Mutating a nanobody against an SRPBCC family protein

The target is an SRPBCC family protein from Glutamicibacter: MVDVSTSIVIDRPLSMVAGYTMNPLNAPAWYRNIRSVRRLDQNDFGVGSRTAFEARFLGRDLSYTYEVTSMLEDEELVMATAQSPFPMRTTYRFEAMGPTATRVQSAQ

The starting nanobody, numbered sequentially along its chain, is: QVQLVETGGGLVQPGGSLKLSCAASGSISSVMAMGWYRQAPGKQRELVATMSRDGTTYSEDSVKGRFTISRDNAKNTVYLQMNSLKPEDTAVYYCNALLLTQGYEDYWGQGTQVTVSS

Here is the predicted structure of the unmutated complex.
Amino acid sequence: MVDVSTSIVIDRPLSMVAGYTMNPLNAPAWYRNIRSVRRLDQNDFGVGSRTAFEARFLGRDLSYTYEVTSMLEDEELVMATAQSPFPMRTTYRFEAMGPTATRVQSAQ
Amino acid sequence: QVQLVETGGGLVQPGGSLKLSCAASGSISSVMAMGWYRQAPGKQRELVATMSRDGTTYSEDSVKGRFTISRDNAKNTVYLQMNSLKPEDTAVYYCNALLLTQGYEDYWGQGTQVTVSS
């Protein structure tokens, strides 16, 4: 499996960036290929939380469910497929670069 | 594309108040955060206050307790209420919108002058 890793620095504080990025409901605003996202549980978001995604990839519709497997406040979010045609994993890591700048690393 | 229109700057005596407004239009569904930077003569532009799409706010230490950021989602407008103004708050205030579509994009207003002088 091919791993892809990217990194960007966002000129906002760590908690704001991590809070935005770790909320899966923001995914359609960030990724143009994601059409819809819905939470599958009503509990506070955390390890074990499941989220359904509907996306378009190479002209095809893709539906999958991600489950949070690791979540460390302001540090890391890991999600992996719970229901999907193929296994996928997404990791976000966050690092303060100053009081108003944050590095976000993503790996898939 | 995002367009930002700022209003509310002006001249005020120390201790006074001003309210800045920034109305956003265009492709605003991808905006992560809006807020204000300020730039005094001879200084670098600095983040003053910002609000994320989910309502989380930040203010720099020198304005905490005096400046309040708020929004009206129906108008796509962000406000900065500036109270207890001091001469060191004198600057051009710029509205900013941050977008994370396909990376990192900033959009800026034209700036509005705030002058605090006796």

None of these binders has been made or tested, so every structure and every effect on binding is a computed prediction.

Round 1. The first mutation is Met32Ile, in the binder's CDR1, where methionine rests against the target's helical residues Met16, Val17 and Tyr20. It is predicted to impair binding severely relative to the parent, the best design so far. No reliable bound arrangement emerges. Isoleucine is also hydrophobic, but it is shorter and branches near the backbone, so it probably cannot follow this surface as flexible methionine does.

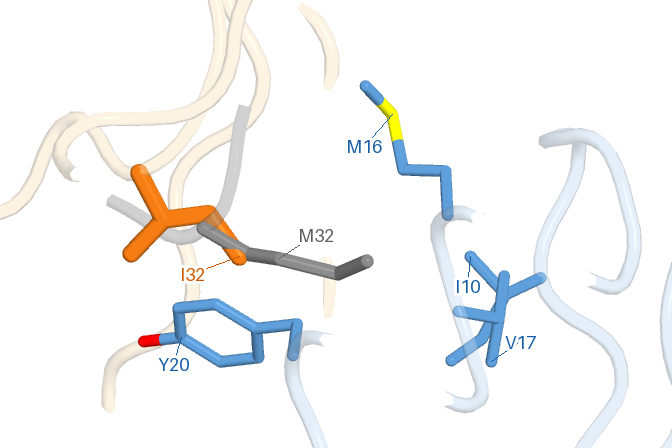
Met32Ile, with the old side chain in gray, the new one in orange, and target residues Ile10, Met16, Val17 and Tyr20 in blue. The close-ups each come from a single predicted structure, whose polar contacts are dashed; the text counts only contacts that most of the models share.

Round 2. Tyr104Phe alters a CDR3 residue that hydrogen-bonds to Asp11 in a target loop. A large loss of binding is predicted, and the variant cannot be placed on the target with confidence. Phenylalanine keeps the ring and lacks only the hydroxyl, which suggests that the bond to Asp11 is an important anchor.

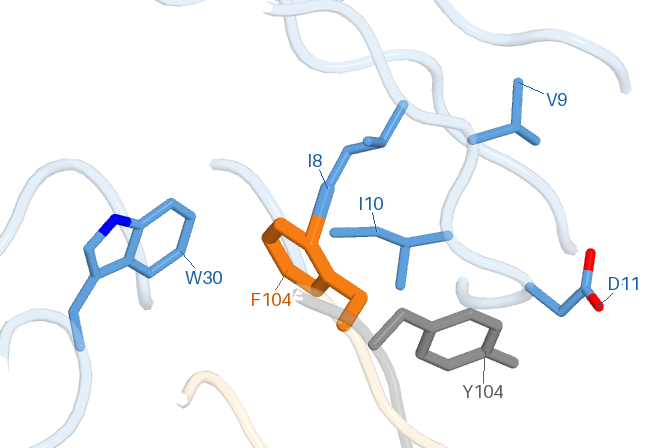
Tyr104Phe beside target residues Ile8, Val9, Ile10, Asp11 and Trp30.

Round 3. Met32Trp replaces the binder methionine that lies against target Met16, Val17 and Tyr20. The mutation is predicted to impair binding, though less than isoleucine does. Tryptophan keeps those partners and also reaches target Arg12. Touching more of the target is no guarantee of a better fit, and the rigid ring probably conforms less well than methionine.

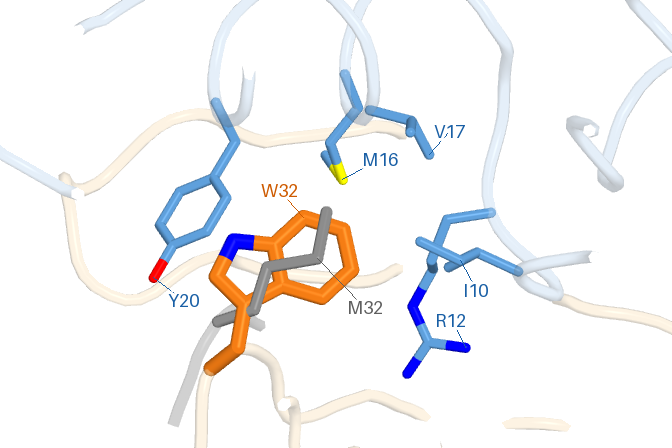
Met32Trp among target residues Ile10, Arg12, Met16, Val17 and Tyr20.

Round 4. In CDR2, Asp54Ser changes a residue with no lasting contact to the target. Predicted binding is impaired. Serine makes no lasting contact either, so the contacts leave this result unexplained.

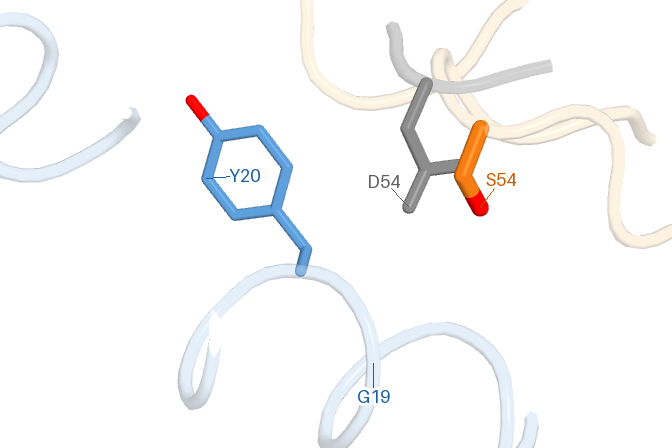
Asp54Ser with target residues Gly19 and Tyr20.

Round 5. Leu98Trp falls in CDR3, where leucine lies against target Arg12. This is predicted to impair binding greatly, and the complex has no dependable geometry. Arginine's hydrocarbon stem offers a surface for nonpolar packing, and leucine's compact, forked shape may suit it in a way that tryptophan does not.

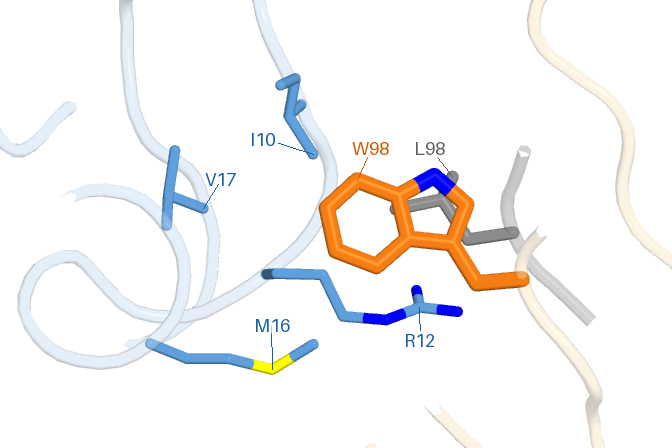
Leu98Trp near target residues Ile10, Arg12, Met16 and Val17.

Round 6. Asp54Leu puts a hydrophobic side chain in place of the CDR2 aspartate, which has no regular partner on the target. The prediction is that it impairs binding. Leucine grazes target Gly19, and binder Thr56 now meets target Met16, without net benefit. Since both a small polar replacement and a nonpolar one do worse, aspartate may help through its charge or by shaping the loop.

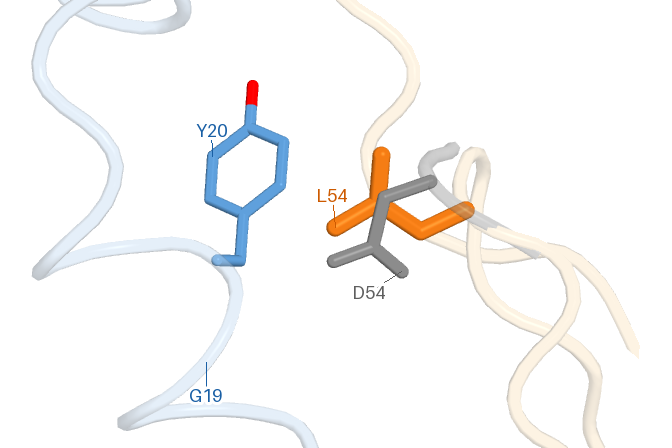
Asp54Leu alongside target residues Gly19 and Tyr20.

Round 7. With Leu98Met, the binder leucine next to target Arg12 becomes an unbranched residue of similar size. Binding is predicted to be badly impaired, and no trustworthy placement is found. Bulk alone therefore seems not to be the problem at this position; leucine's particular shape is the likelier requirement.

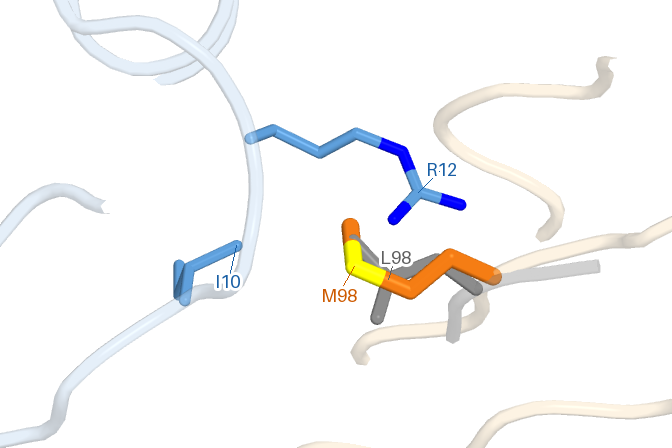
Leu98Met with target residues Ile10 and Arg12.

Round 8. Leu98Phe offers target Arg12 an aromatic ring in place of the binder's leucine. It too is predicted to impair binding sharply, leaving the bound position uncertain. Aromatic rings often stack well on arginine, but that general tendency apparently cannot make up for a mismatch in local shape.

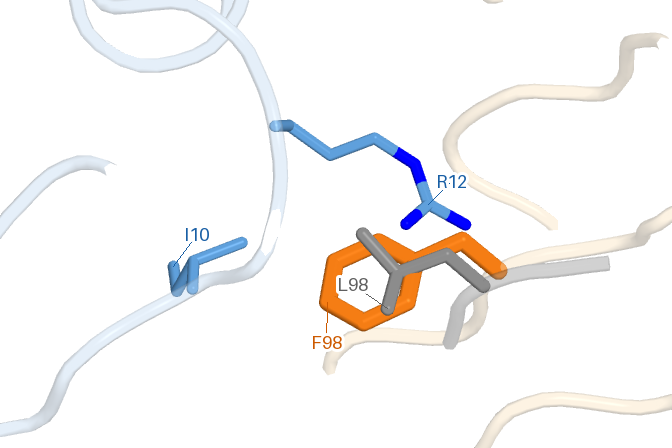
Leu98Phe with target residues Ile10 and Arg12.

Round 9. Tyr104Met removes both the ring and the hydroxyl of the binder residue bonded to target Asp11. The predicted effect is a major impairment of binding, with no convincing complex. Like phenylalanine, methionine cannot donate a hydrogen bond to a carboxylate, the most likely common cause.

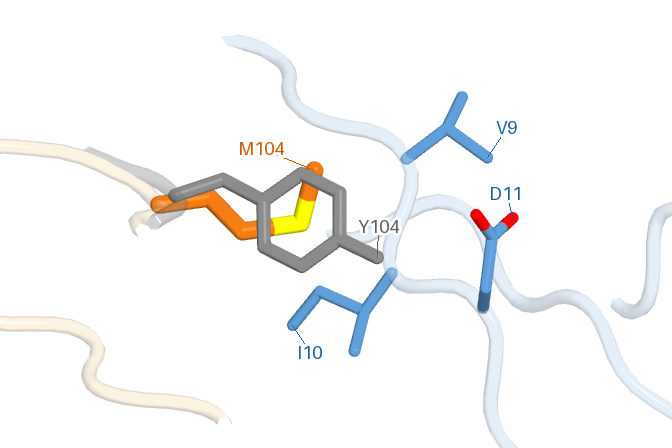
Tyr104Met next to target residues Val9, Ile10 and Asp11.

Round 10. Thr101Asn changes a CDR3 threonine that only brushes target Ala29 and Trp30. Predicted binding is essentially unchanged, and the parent stays. Asparagine brushes the same residues, so exchanging one small polar group for another seems to matter little at this edge of the interface.

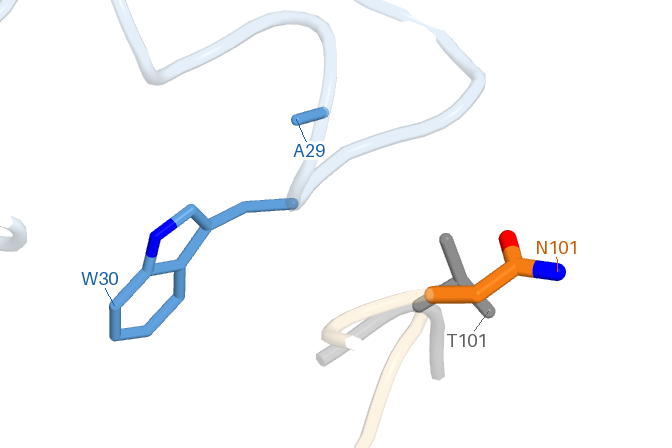
Thr101Asn near target residues Ala29 and Trp30.

Round 11. Thr101Ile makes the same binder position, lightly touching target Ala29 and Trp30, hydrophobic. It is predicted to leave binding about where it was, and is not kept. Isoleucine skims those residues and target Arg32, while binder Leu98 gains contact with target Ile10. The new side chain's contacts are probably too glancing to pay off.

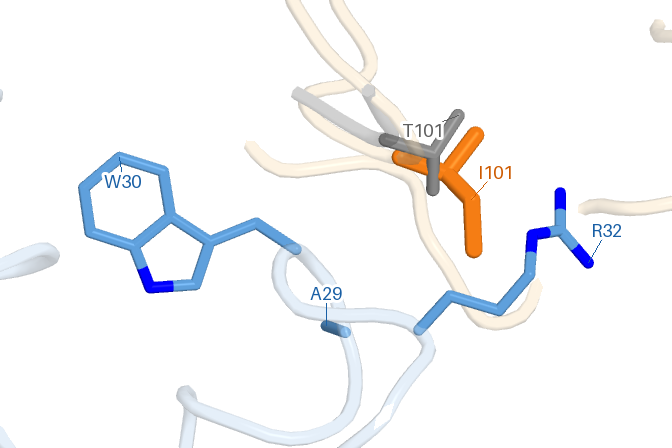
Thr101Ile with target residues Ala29, Trp30 and Arg32.

Round 12. Thr101Arg puts a long, positively charged side chain where the binder's threonine grazes target Ala29 and Trp30. The mutation is predicted to improve binding, and this variant becomes the parent. The new arginine lies close to target Arg32, a pairing of like charges that would ordinarily be unfavorable and does not account for the gain. Its longer reach may offer something that asparagine and isoleucine cannot.

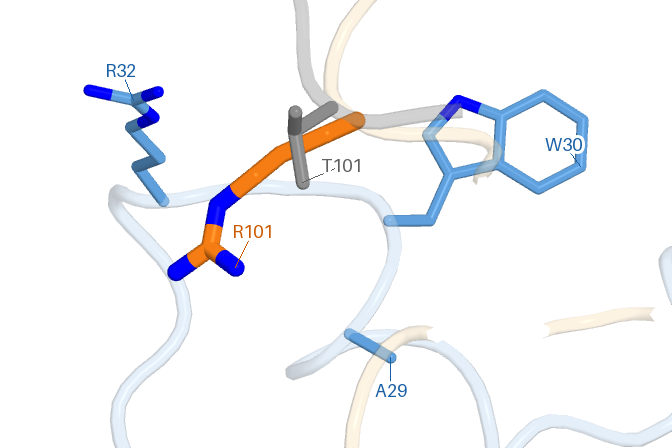
Thr101Arg with target residues Ala29, Trp30 and Arg32.

Round 13. Arg53Ser shortens a CDR2 residue that lies against target Tyr20 in the starting design but has no stable contact in the current parent. Binding is predicted to improve, so Ser53 joins Arg101 in the new parent. Serine just touches Tyr20, binder Ala33 now packs against target Arg12, and Arg101 is no longer close to target Arg32. Removing a long, unengaged side chain may let the nanobody settle more comfortably.

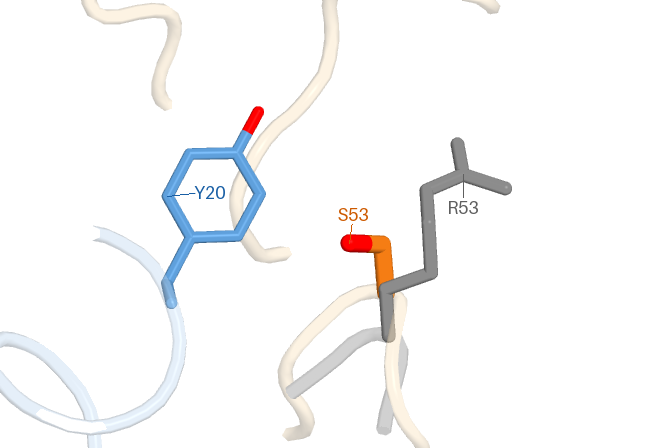
Arg53Ser beside target residue Tyr20.

Round 14. Gly35Arg adds a side chain at a CDR1 glycine in faint contact with target Arg12. A drastic impairment of binding is predicted, and no credible bound structure results. In the parent, binder Tyr37, Thr50 and Asn96 hydrogen-bond to Arg12. Another arginine here would probably crowd that arrangement and repel the target's positive charge.

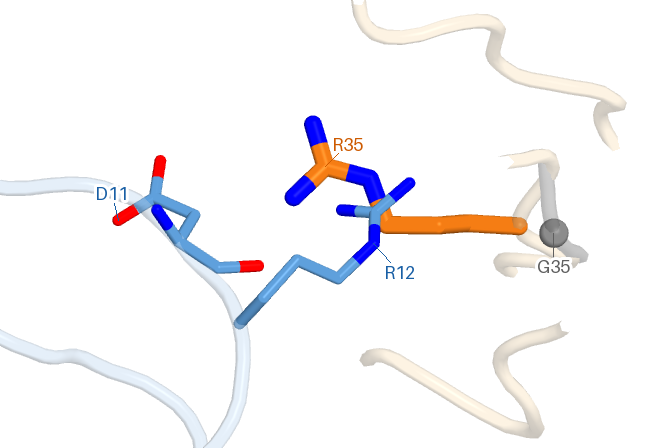
Gly35Arg, with the variant overlaid on the parent's pose, near target residues Asp11 and Arg12.

Round 15. Met32Ile is now made in the parent carrying Ser53 and Arg101, where the binder's methionine still lies against target Met16, Val17 and Tyr20. As in round 1, it is predicted to impair binding severely and gives no reliable placement. The apparent need for methionine's fit persists despite the changes elsewhere.

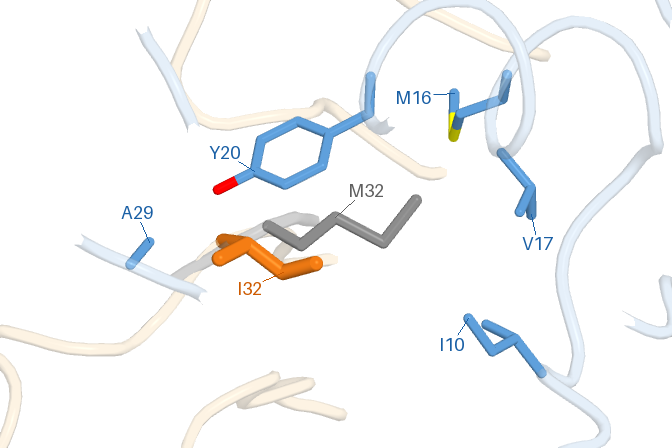
Met32Ile among target residues Ile10, Met16, Val17, Tyr20 and Ala29.

Round 16. Tyr104Phe is also repeated in this parent, whose tyrosine both rests on target Ile10 and hydrogen-bonds to target Asp11. The mutation is predicted to impair binding heavily. This time there is a structure to inspect: phenylalanine merely grazes target Val9 and Asp11, and binder Leu98 loses its contact with Ile10. The hydroxyl thus seems to hold the ring in position and to support the neighboring packing.

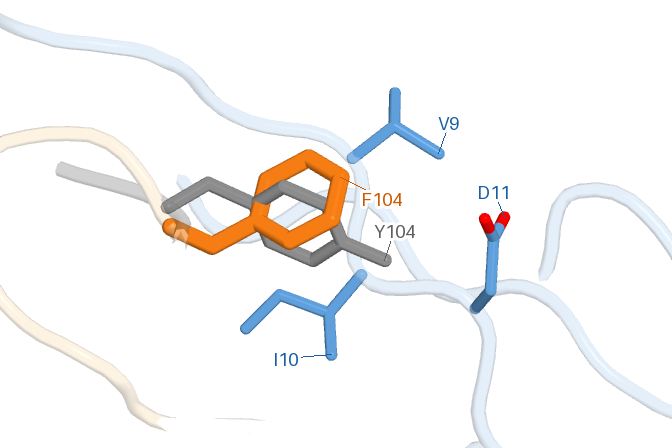
Tyr104Phe next to target residues Val9, Ile10 and Asp11.

Round 17. Leu100Gly removes the CDR3 side chain that sits against target Ile10, Tyr20 and Trp30. Predicted binding is greatly impaired. Glycine only skims target Tyr20, Ala29 and Trp30, and the interface rearranges. Binder Tyr104 leaves Asp11 to hydrogen-bond with target Thr21 and lie against Trp30, while binder Tyr37 bonds to the Asp11 backbone. Binder Ala33 and Leu98 lose their contacts with Arg12 and Ile10, respectively. Leucine probably acts as a hydrophobic plug that keeps the surrounding contacts aligned.

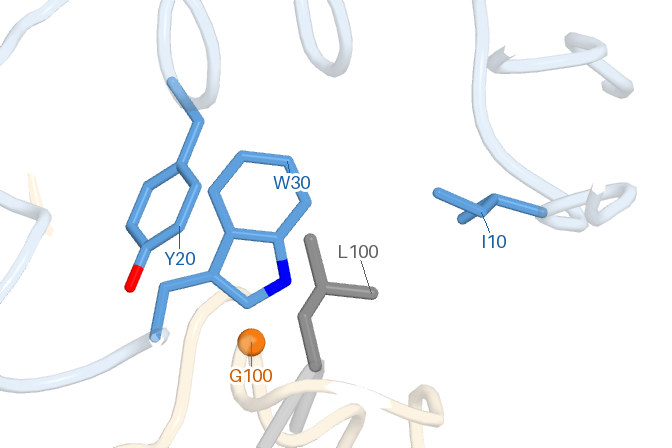
Leu100Gly with target residues Ile10, Tyr20 and Trp30.

Round 18. Val31Ala trims a CDR1 residue that has no persistent contact with the target. No appreciable change in binding is predicted, and the parent is retained. Alanine does not engage the target either, consistent with a position that contributes little to the interface.

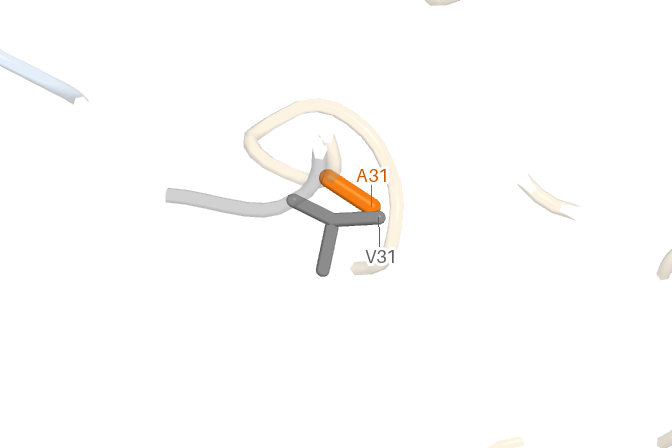
Val31Ala, with no target residue near enough to be drawn.

Round 19. Tyr58Gln replaces a CDR2 ring lying against the target's loop residues Pro13 and Thr100. This is predicted to impair binding. Glutamine keeps Pro13 but loses Thr100. Elsewhere, binder Ser30 meets target Ala29, binder Tyr37 bonds to the target's Asp11 backbone, and binder Arg101 again approaches the like-charged target Arg32. The broad tyrosine ring probably spans the two target loops better than glutamine can.

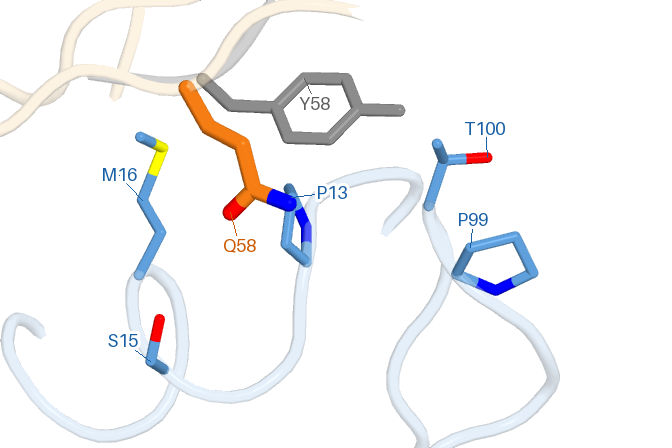
Tyr58Gln with target residues Pro13, Ser15, Met16, Pro99 and Thr100.

The best design overall is the parent from round 13, which carries Thr101Arg and Arg53Ser: QVQLVETGGGLVQPGGSLKLSCAASGSISSVMAMGWYRQAPGKQRELVATMSSDGTTYSEDSVKGRFTISRDNAKNTVYLQMNSLKPEDTAVYYCNALLLRQGYEDYWGQGTQVTVSS

It is predicted to bind much better than the starting nanobody, with moderate confidence in the modelled interface. In its final model, binder Arg101 lies against target Trp30, a plausible benefit of the longer side chain, and binder Ser30 hydrogen-bonds to the backbone of target Ala29.

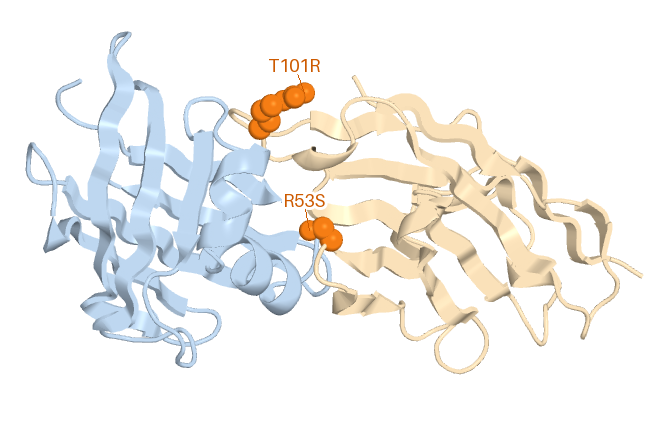
The final complex, with the target in pale blue, the binder in pale orange and the side chains that differ from the start as orange spheres.

The predictions favor a binder that surrounds target Arg12 with uncharged hydrogen-bonding groups, here Tyr37, Thr50 and Asn96, and with close packing from Ala33 and Leu98. They favor leucine specifically at binder position 98, over methionine or an aromatic ring, and glycine over arginine at 35. Target Asp11 appears to need a well-placed donor, supplied by the hydroxyl of binder Tyr104.

On the target's hydrophobic surface, the predictions favor a flexible methionine at binder position 32 against Met16, Val17 and Tyr20, leucine at 100 against Ile10, Tyr20 and Trp30, and tyrosine at 58 across Pro13 and Thr100. The modelled gains come at the margins, from a long arginine at 101 and a small serine at 53, while Asp54 is best kept despite its lack of steady contact. The changes to avoid are those that reshape or hollow out the central packing, remove the donor to Asp11, or bring bulk and positive charge up against Arg12.